Researcher: The target is a cyclophilin-like domain-containing protein from Paenibacillus, with this sequence: MDRTLLTLIIDATGKKTDIELPNTIPLHELLEPMLKGLNEGMALTFQASNYRYYLSSDGSEWNSMDLQQSLEDVKAMDGSYLRIEQVNSFSTI

The starting design is a 75-residue minibinder: GIRFELVSREEPSPRDPLIIMARAIAEDGTVLALVAIFLLRGEPVIIVDRKNDGPANSPPNFELMRAAREWLAAQ

Predicted starting complex, target first:
Amino acid sequence: MDRTLLTLIIDATGKKTDIELPNTIPLHELLEPMLKGLNEGMALTFQASNYRYYLSSDGSEWNSMDLQQSLEDVKAMDGSYLRIEQVNSFSTI
Amino acid sequence: GIRFELVSREEPSPRDPLIIMARAIAEDGTVLALVAIFLLRGEPVIIVDRKNDGPANSPPNFELMRAAREWLAAQ
Repeated sequence: MDRTLLTLIIDATGKKTDIELPNTIPLHELLEPMLKGLNEGMALTFQASNYRYYLSSDGSEWNSMDLQQSLEDVKAMDGSYLRIEQVNSFSTI
Repeated sequence: GIRFELVSREEPSPRDPLIIMARAIAEDGTVLALVAIFLLRGEPVIIVDRKNDGPANSPPNFELMRAAREWLAAQ
């Protein structure tokens, strides 16, 4: 299988969204489409350094994910959770 | 079946992939979800956004994603 179905979680808003991603492409290349889709569809400039990324197979144990890794590299299964944590400075308002 | 209504299409640029926004619509006209599709290295990234989990009898999100891929291939 070359695609993974995930639940994407945005910590700042608690928003949960289902997303289907290619599993051979490093995370840093996937982030912009993921975040544009969540932010009403595409107008936003993305900066990966503003976020931290965590993966869980069960929703309870979270492991940080390196931006250079693909979903295949971390063995993400369908139904896994990808959590995006905003690195807060002025973005909480 | 599920049909799709194109909302927007942004042509690719050196900075941005092809970006498609579409509305997924049930046979009875109910809007099920907004679907964002990005082509990255020829591979679609598909995001299903349901503001309130959709109508009570809506299809599961993986069916919406499959239908979106089929619709995209027909475009």

Where do they meet?

Modeller: All structures and binding outcomes here are computed predictions, not laboratory measurements. The binder's fourth strand pairs with a target strand through backbone hydrogen bonds to target D18 and E20. Its third strand lies against the target's helical stretch around L30, K36 and G37, while its helix covers target L5 and E20.

Researcher: The first step is R69N in the binder's helix. R69 forms a salt bridge with target E20 but sits near the target's positive R3. What happens?

Modeller: Predicted affinity is about the same. N69 hydrogen-bonds to E20, so losing the salt bridge may be offset by relieving repulsion. The starting design remains the parent sequence, the best so far, on which each step builds.

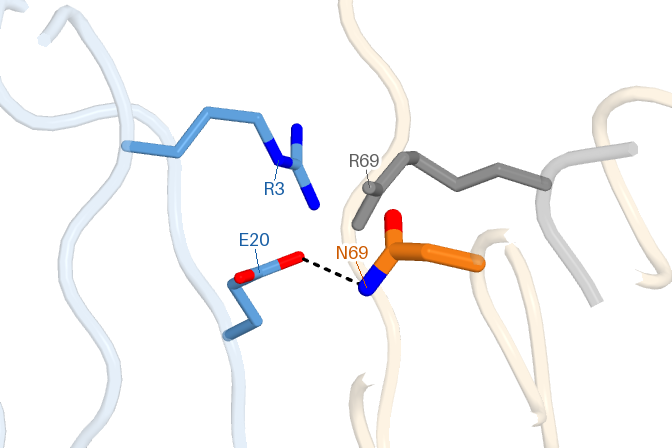
R69N beside target R3 and E20, with the old side chain gray, the new one orange and target residues blue. Each close-up shows one of several predicted models, with close polar atoms joined by dashes; a bond that most other predictions lack is treated as absent in the text.

Researcher: What about reversing that charge, in E10F/R69E? Binder E10, on the first strand, has no stable target contact.

Modeller: The pair is predicted to impair binding. E69 bridges to target R3 but faces the negative E20, and F10 only grazes target E40. The binder shifts, and its P44 loses a backbone hydrogen bond to R3. Either substitution could be responsible.

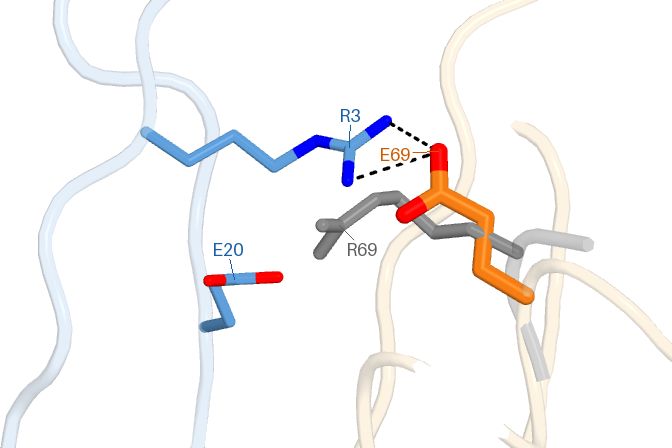
R69E with target R3 and E20.

Researcher: I46D changes a fourth-strand residue whose backbone pairs with target E20. How does it fare?

Modeller: Predicted affinity falls, and the binder cannot be placed reliably, so there are no new contacts to read. Aspartate generally suits strands poorly and might also repel E20.

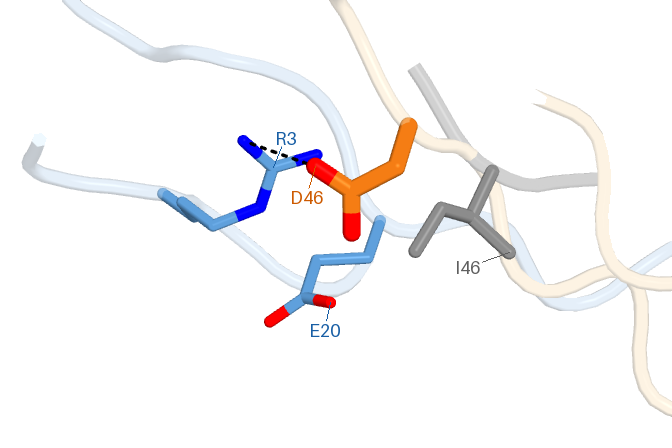
I46D with target R3 and E20.

Researcher: And R15L/I20V? These binder residues, in a loop and the second strand, make no lasting contact with the target.

Modeller: Predicted binding is essentially unchanged. Neither replacement engages the target, which probably explains it, and the parent sequence stays.

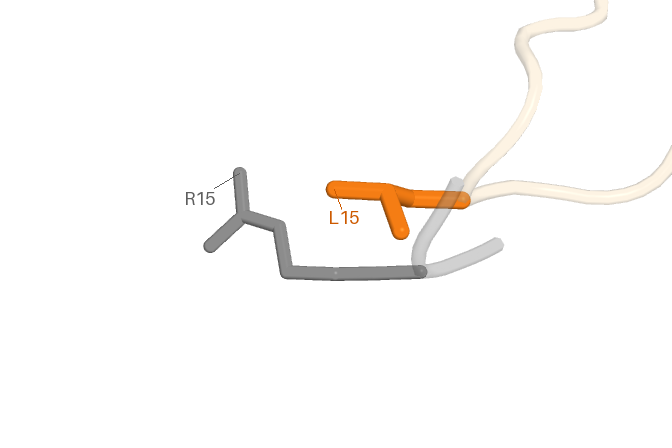
R15L, with no target residue near enough to draw.

Researcher: In L40V/V45I, third-strand L40 starts against target I25 and L30, and fourth-strand V45 against target I19, L21 and P22. What follows?

Modeller: Predicted affinity rises, and both substitutions enter the parent sequence. V40 keeps the old partners and adds target E29 and P33, while I45 rests on L21 and L30. Shrinking one side chain and enlarging its neighbour may fit this largely hydrophobic patch better, though their contributions cannot be separated.

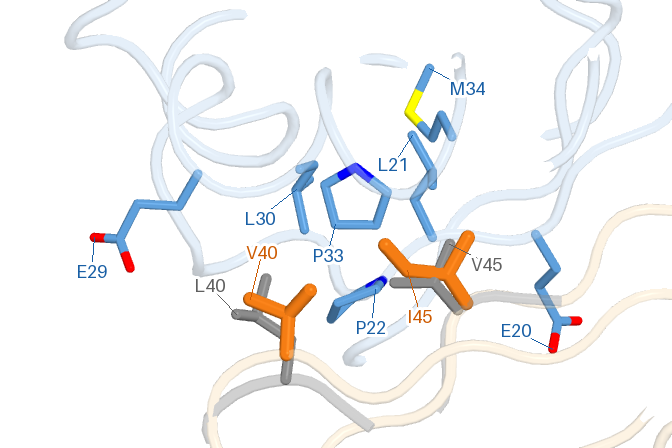
L40V/V45I among target residues including L21, E29, L30 and P33.

Researcher: What does M21R do? Binder M21, on the second strand, has no steady partner on the target.

Modeller: It leaves predicted affinity level and is not kept. R21 reaches target K36 and G37, but perhaps too lightly to matter.

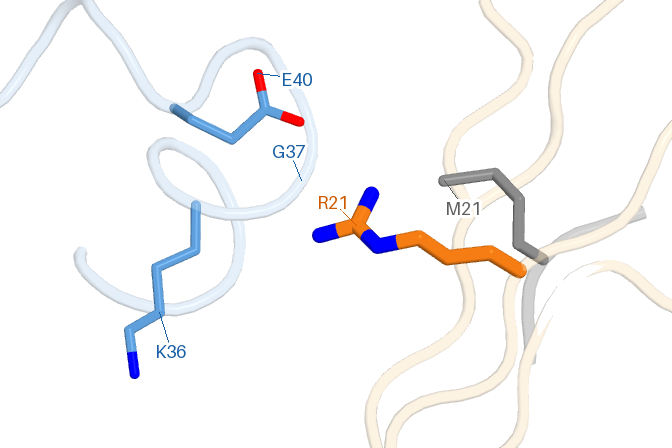
M21R near target K36, G37 and E40.

Researcher: And N57D, where the binder's loop asparagine just brushes target Y81?

Modeller: There is no clear change in predicted binding. D57 skims target K16 instead, apparently trading one marginal contact for another.

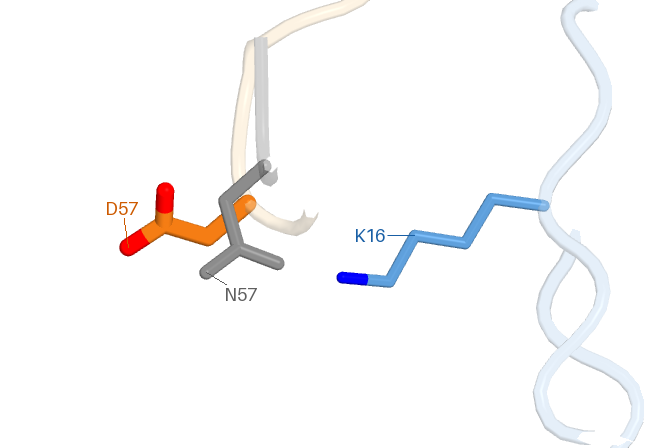
N57D near target K16.

Researcher: V40M/R50K alters the valine against target I25, E29, L30 and P33, plus a loop arginine bridging to target D18. What is the result?

Modeller: This step is predicted to impair binding. K50 preserves the salt bridge, while M40 loses I25. Methionine may be too long for the patch, but the lysine could also contribute.

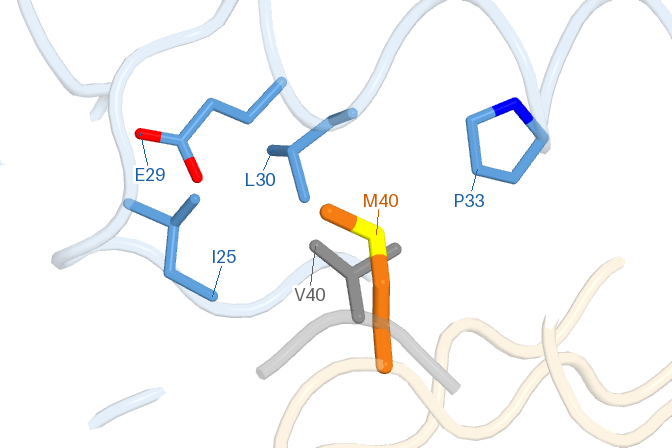
V40M against target I25, E29, L30 and P33.

Researcher: R15H/R41L changes two binder loops. R15 now has a backbone hydrogen bond with target K36, and R41 lies on target I25 while bridging to E29.

Modeller: Predicted affinity holds steady, so the parent sequence stands. H15 retains the backbone bond, and L41 rests against I25 and E29. Nonpolar contact may compensate for the missing salt bridge.

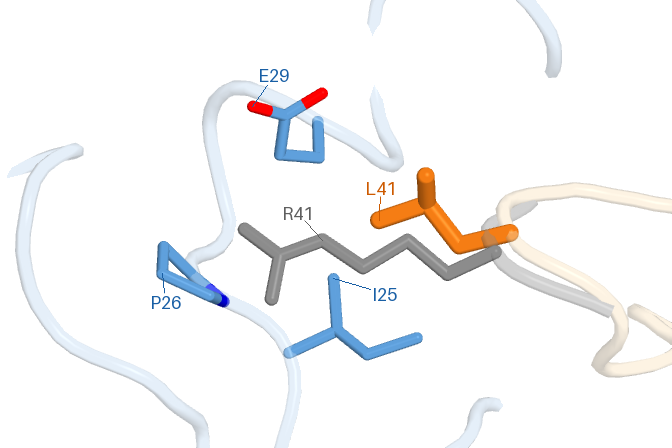
R41L beside target I25, P26 and E29.

Researcher: What about F62I, in the binder's helix? The ring sits against target L5 and D78.

Modeller: F62I is predicted to improve binding and is carried forward. I62 scarcely reaches L5, but binder I47 gains contact with target T17, and binder R50 hydrogen-bonds to target T7. Binder D49 loses its salt bridge to target K15. Removing the ring may let the surrounding interface settle differently.

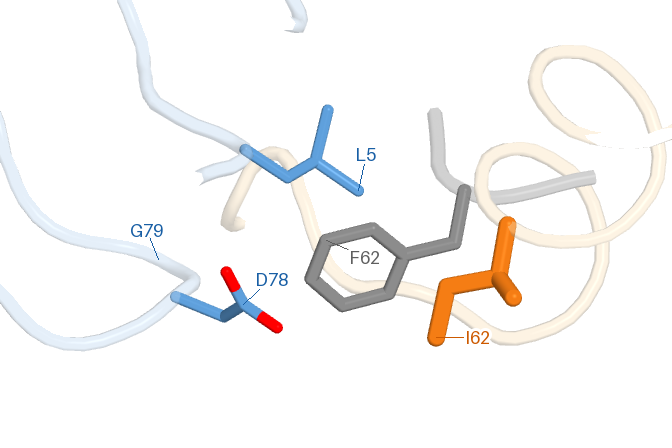
F62I with target L5, D78 and G79.

Researcher: R41I again replaces the arginine that meets target I25 and E29. Does a branch nearer the backbone matter?

Modeller: Predicted binding barely moves, and arginine stays. I41 touches both residues without a salt bridge, which suggests, as leucine does, that this charge pair is dispensable.

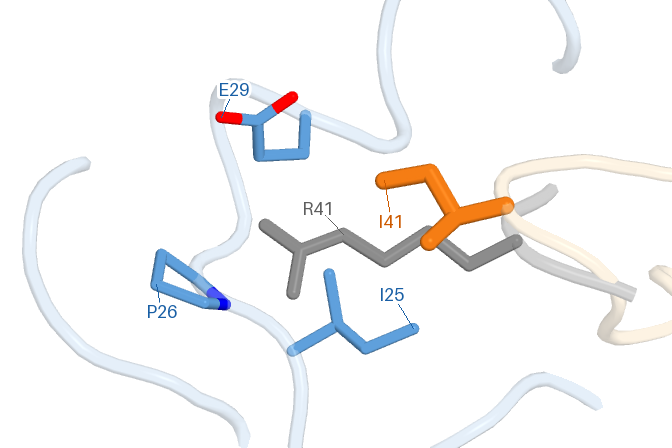
R41I beside target I25, P26 and E29.

Researcher: And D53E? This binder loop residue has only glancing contact with target K16 and Y81.

Modeller: Predicted affinity is much the same, so it is not adopted. The longer E53 does form a salt bridge with K16, but such pairs often add little when water competes for the charges.

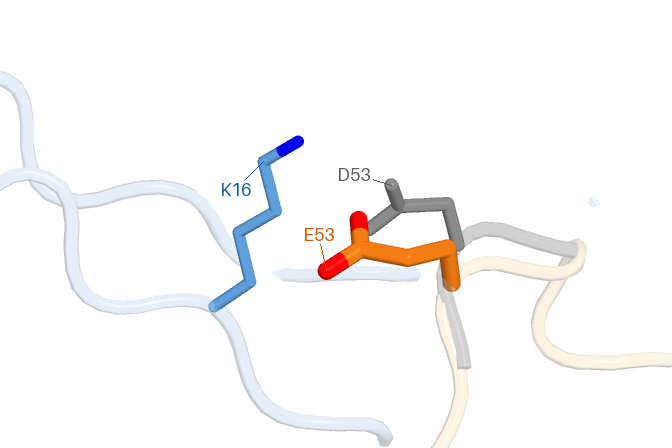
D53E with target K16.

Researcher: F38V removes a third-strand ring that rests on target G37. How does that compare?

Modeller: Predicted affinity rises, and V38 joins the parent sequence. It sits on target P33, while binder I19 meets target K36, binder R15 makes its backbone bond to K36, and binder I45 reaches target M34. The smaller side chain plausibly lets the sheet fit more closely against the target helix.

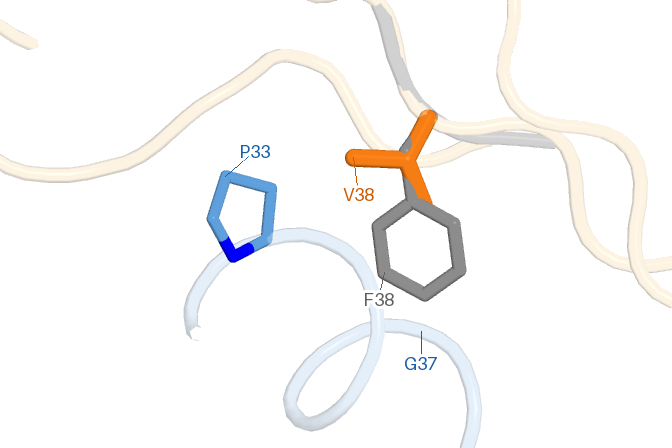
F38V beside target P33 and G37.

Researcher: In V40S/P55F, binder V40 currently contacts target L30 and P33, and loop residue P55 grazes target G79 and Y81. What happens?

Modeller: Together they are predicted to impair binding. S40 retains only P33, binder I45 also loses L30, and F55 hardly touches Y81. Serine is probably too small and polar for this patch, although its effect is not isolated.

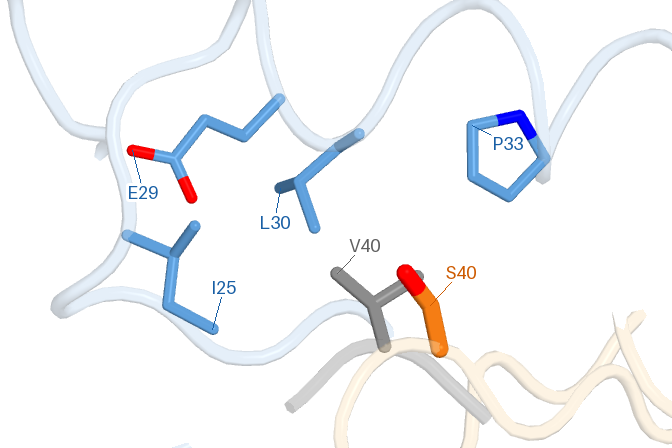
V40S with target I25, E29, L30 and P33.

Researcher: What about A56D/N57D? In this binder loop, A56 lies against target L5, L6 and D18. N57 now contacts target D78 and G79, hydrogen-bonding to the D78 backbone.

Modeller: Predicted affinity falls. D56 has no stable contact, and D57 merely brushes target Y81. A carboxylate likely fits badly beside two leucines and the acidic D18. N57D alone is neutral in an earlier parent sequence, but N57 has more to lose here, so both may matter.

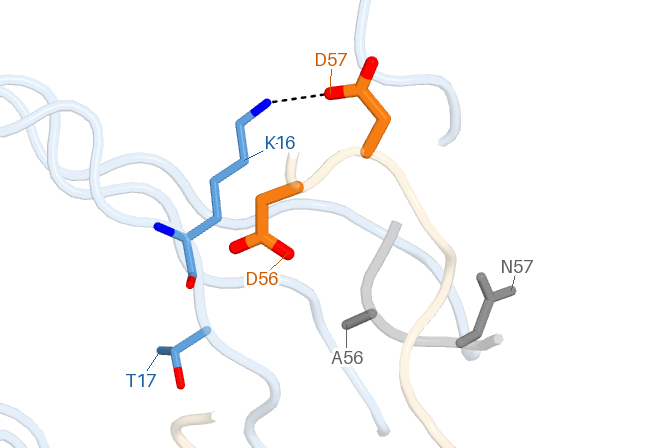
A56D/N57D near target K16 and T17, with the old binder overlaid on the new pose.

Researcher: P17I/A56Y changes that same alanine, along with a binder loop proline resting on target P33. What is predicted?

Modeller: Predicted affinity falls sharply. I17 still touches P33, but Y56 loses the alanine's contacts. Binder N57 lets go of target D78, and binder R15 loses its bond to target K36. Tyrosine may be too bulky for the alanine's niche, and removing the proline could also disturb its own loop.

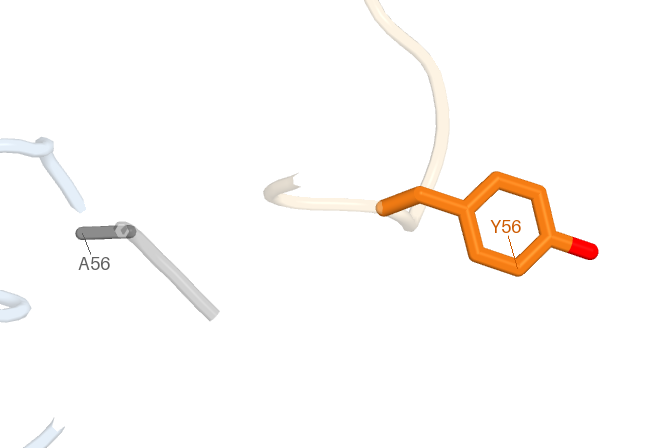
A56Y, with the old binder overlaid on the new pose and no target residue near enough to draw.

Researcher: And M21R/V48H? Binder M21 still lacks a steady contact, while fourth-strand V48 pairs its backbone with target D18.

Modeller: This combination is predicted to improve binding and becomes the parent sequence. R21 hydrogen-bonds to the backbone of target K36 and G37. H48 lies against D18, though the backbone bond there no longer appears. M21R alone is neutral in the earlier background, so the gain could come from histidine, from arginine reaching further now that binder F38 is gone, or from both.

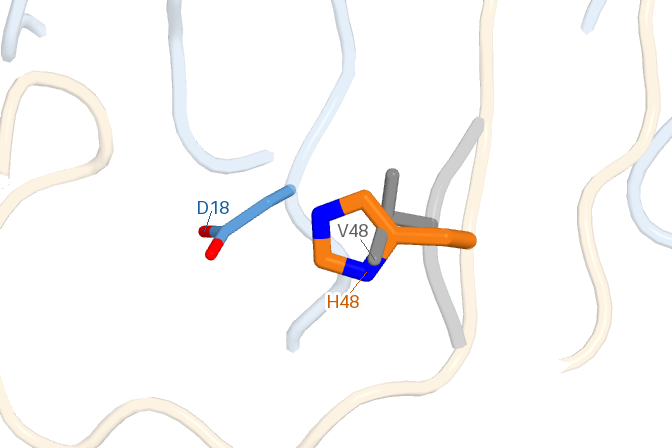
V48H beside target D18.

Researcher: R21M/A56D replaces that hydrogen-bonding arginine and the alanine against target L5, L6 and D18. What does it do?

Modeller: It is predicted to impair binding severely. M21 makes no lasting contact, D56 only grazes target K16, and binder N57 again loses target D78. Two separate parts of the interface seem to be weakened at once, in unknown proportions.

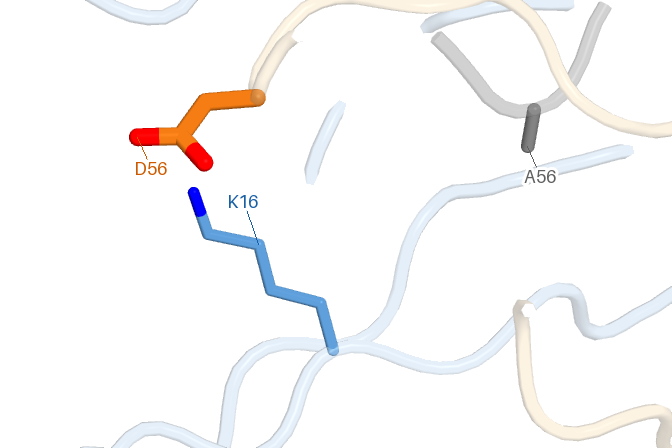
A56D near target K16, with the old binder overlaid on the new pose.

Researcher: How about P55I/M65K? Binder P55 lightly touches target G79 and Y81, and M65, in the helix, covers target L5, D18, I19 and E20.

Modeller: Predicted affinity falls. I55 has no steady contact, and K65 keeps the other partners but loses D18, as does binder A56. Lysine may dislike this partly hydrophobic surface despite the nearby acids, or the loop may depend on proline for its shape.

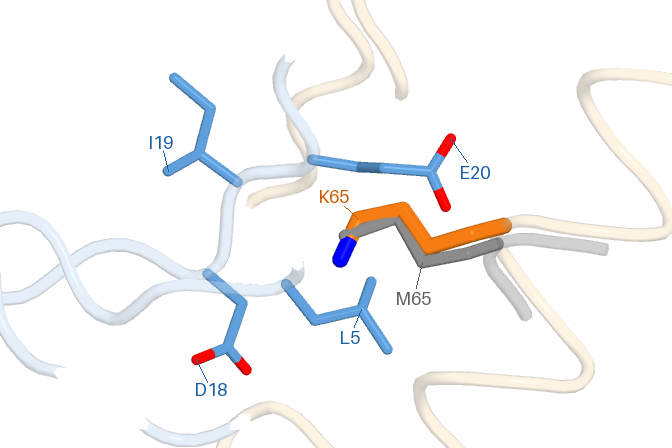
M65K against target L5, D18, I19 and E20.

Researcher: Which design is best overall?

Modeller: The one carrying M21R/F38V/L40V/V45I/V48H/F62I. Its predicted binding is far better than the starting design's, and its interface is modelled with confidence. Its sequence is: GIRFELVSREEPSPRDPLIIRARAIAEDGTVLALVAIVLVRGEPIIIHDRKNDGPANSPPNIELMRAAREWLAAQ

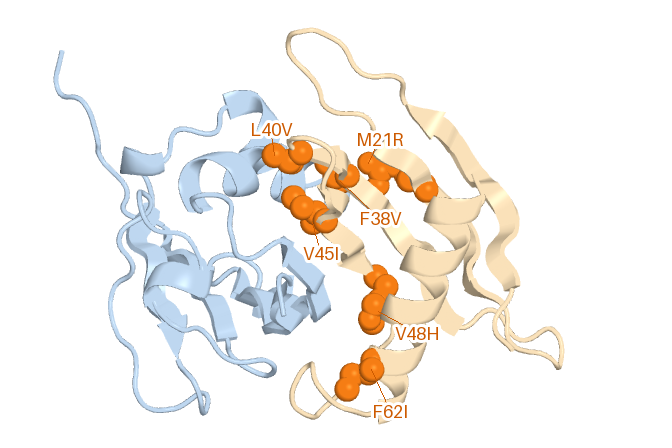
The final complex, with the target pale blue, the binder pale orange and side chains that differ from the start as orange spheres.

Researcher: So what does this target want from a binder?

Modeller: The predictions favor a paired strand flanked by compact hydrophobic side chains. Binder I46 holds the backbone pairing with target E20, while binder I45 and I47 cover target I19, L21, L30, M34 and L38. Valines at binder positions 38 and 40 suit the surface around target P33, and smaller branched residues do better than phenylalanine at 38 and 62.

On the other flank, they favor a small A56 and a nonpolar M65 in the binder against target L5 and D18, with binder N57 bonding to the backbone of target D78. Binder R21 and H48 are favored as a pair, one reaching the backbone of target K36 and G37, the other lying on target D18.

They argue against aspartate at binder position 46. With less certainty, because these substitutions come in pairs, they also disfavor acidic or bulky residues at 56, methionine or serine at 40, lysine at 65 and glutamate at 69. Adding a salt bridge at 53, or giving one up for a neutral residue at 41 or 69, changes predicted affinity little, so close fit appears to matter more than extra charge pairs.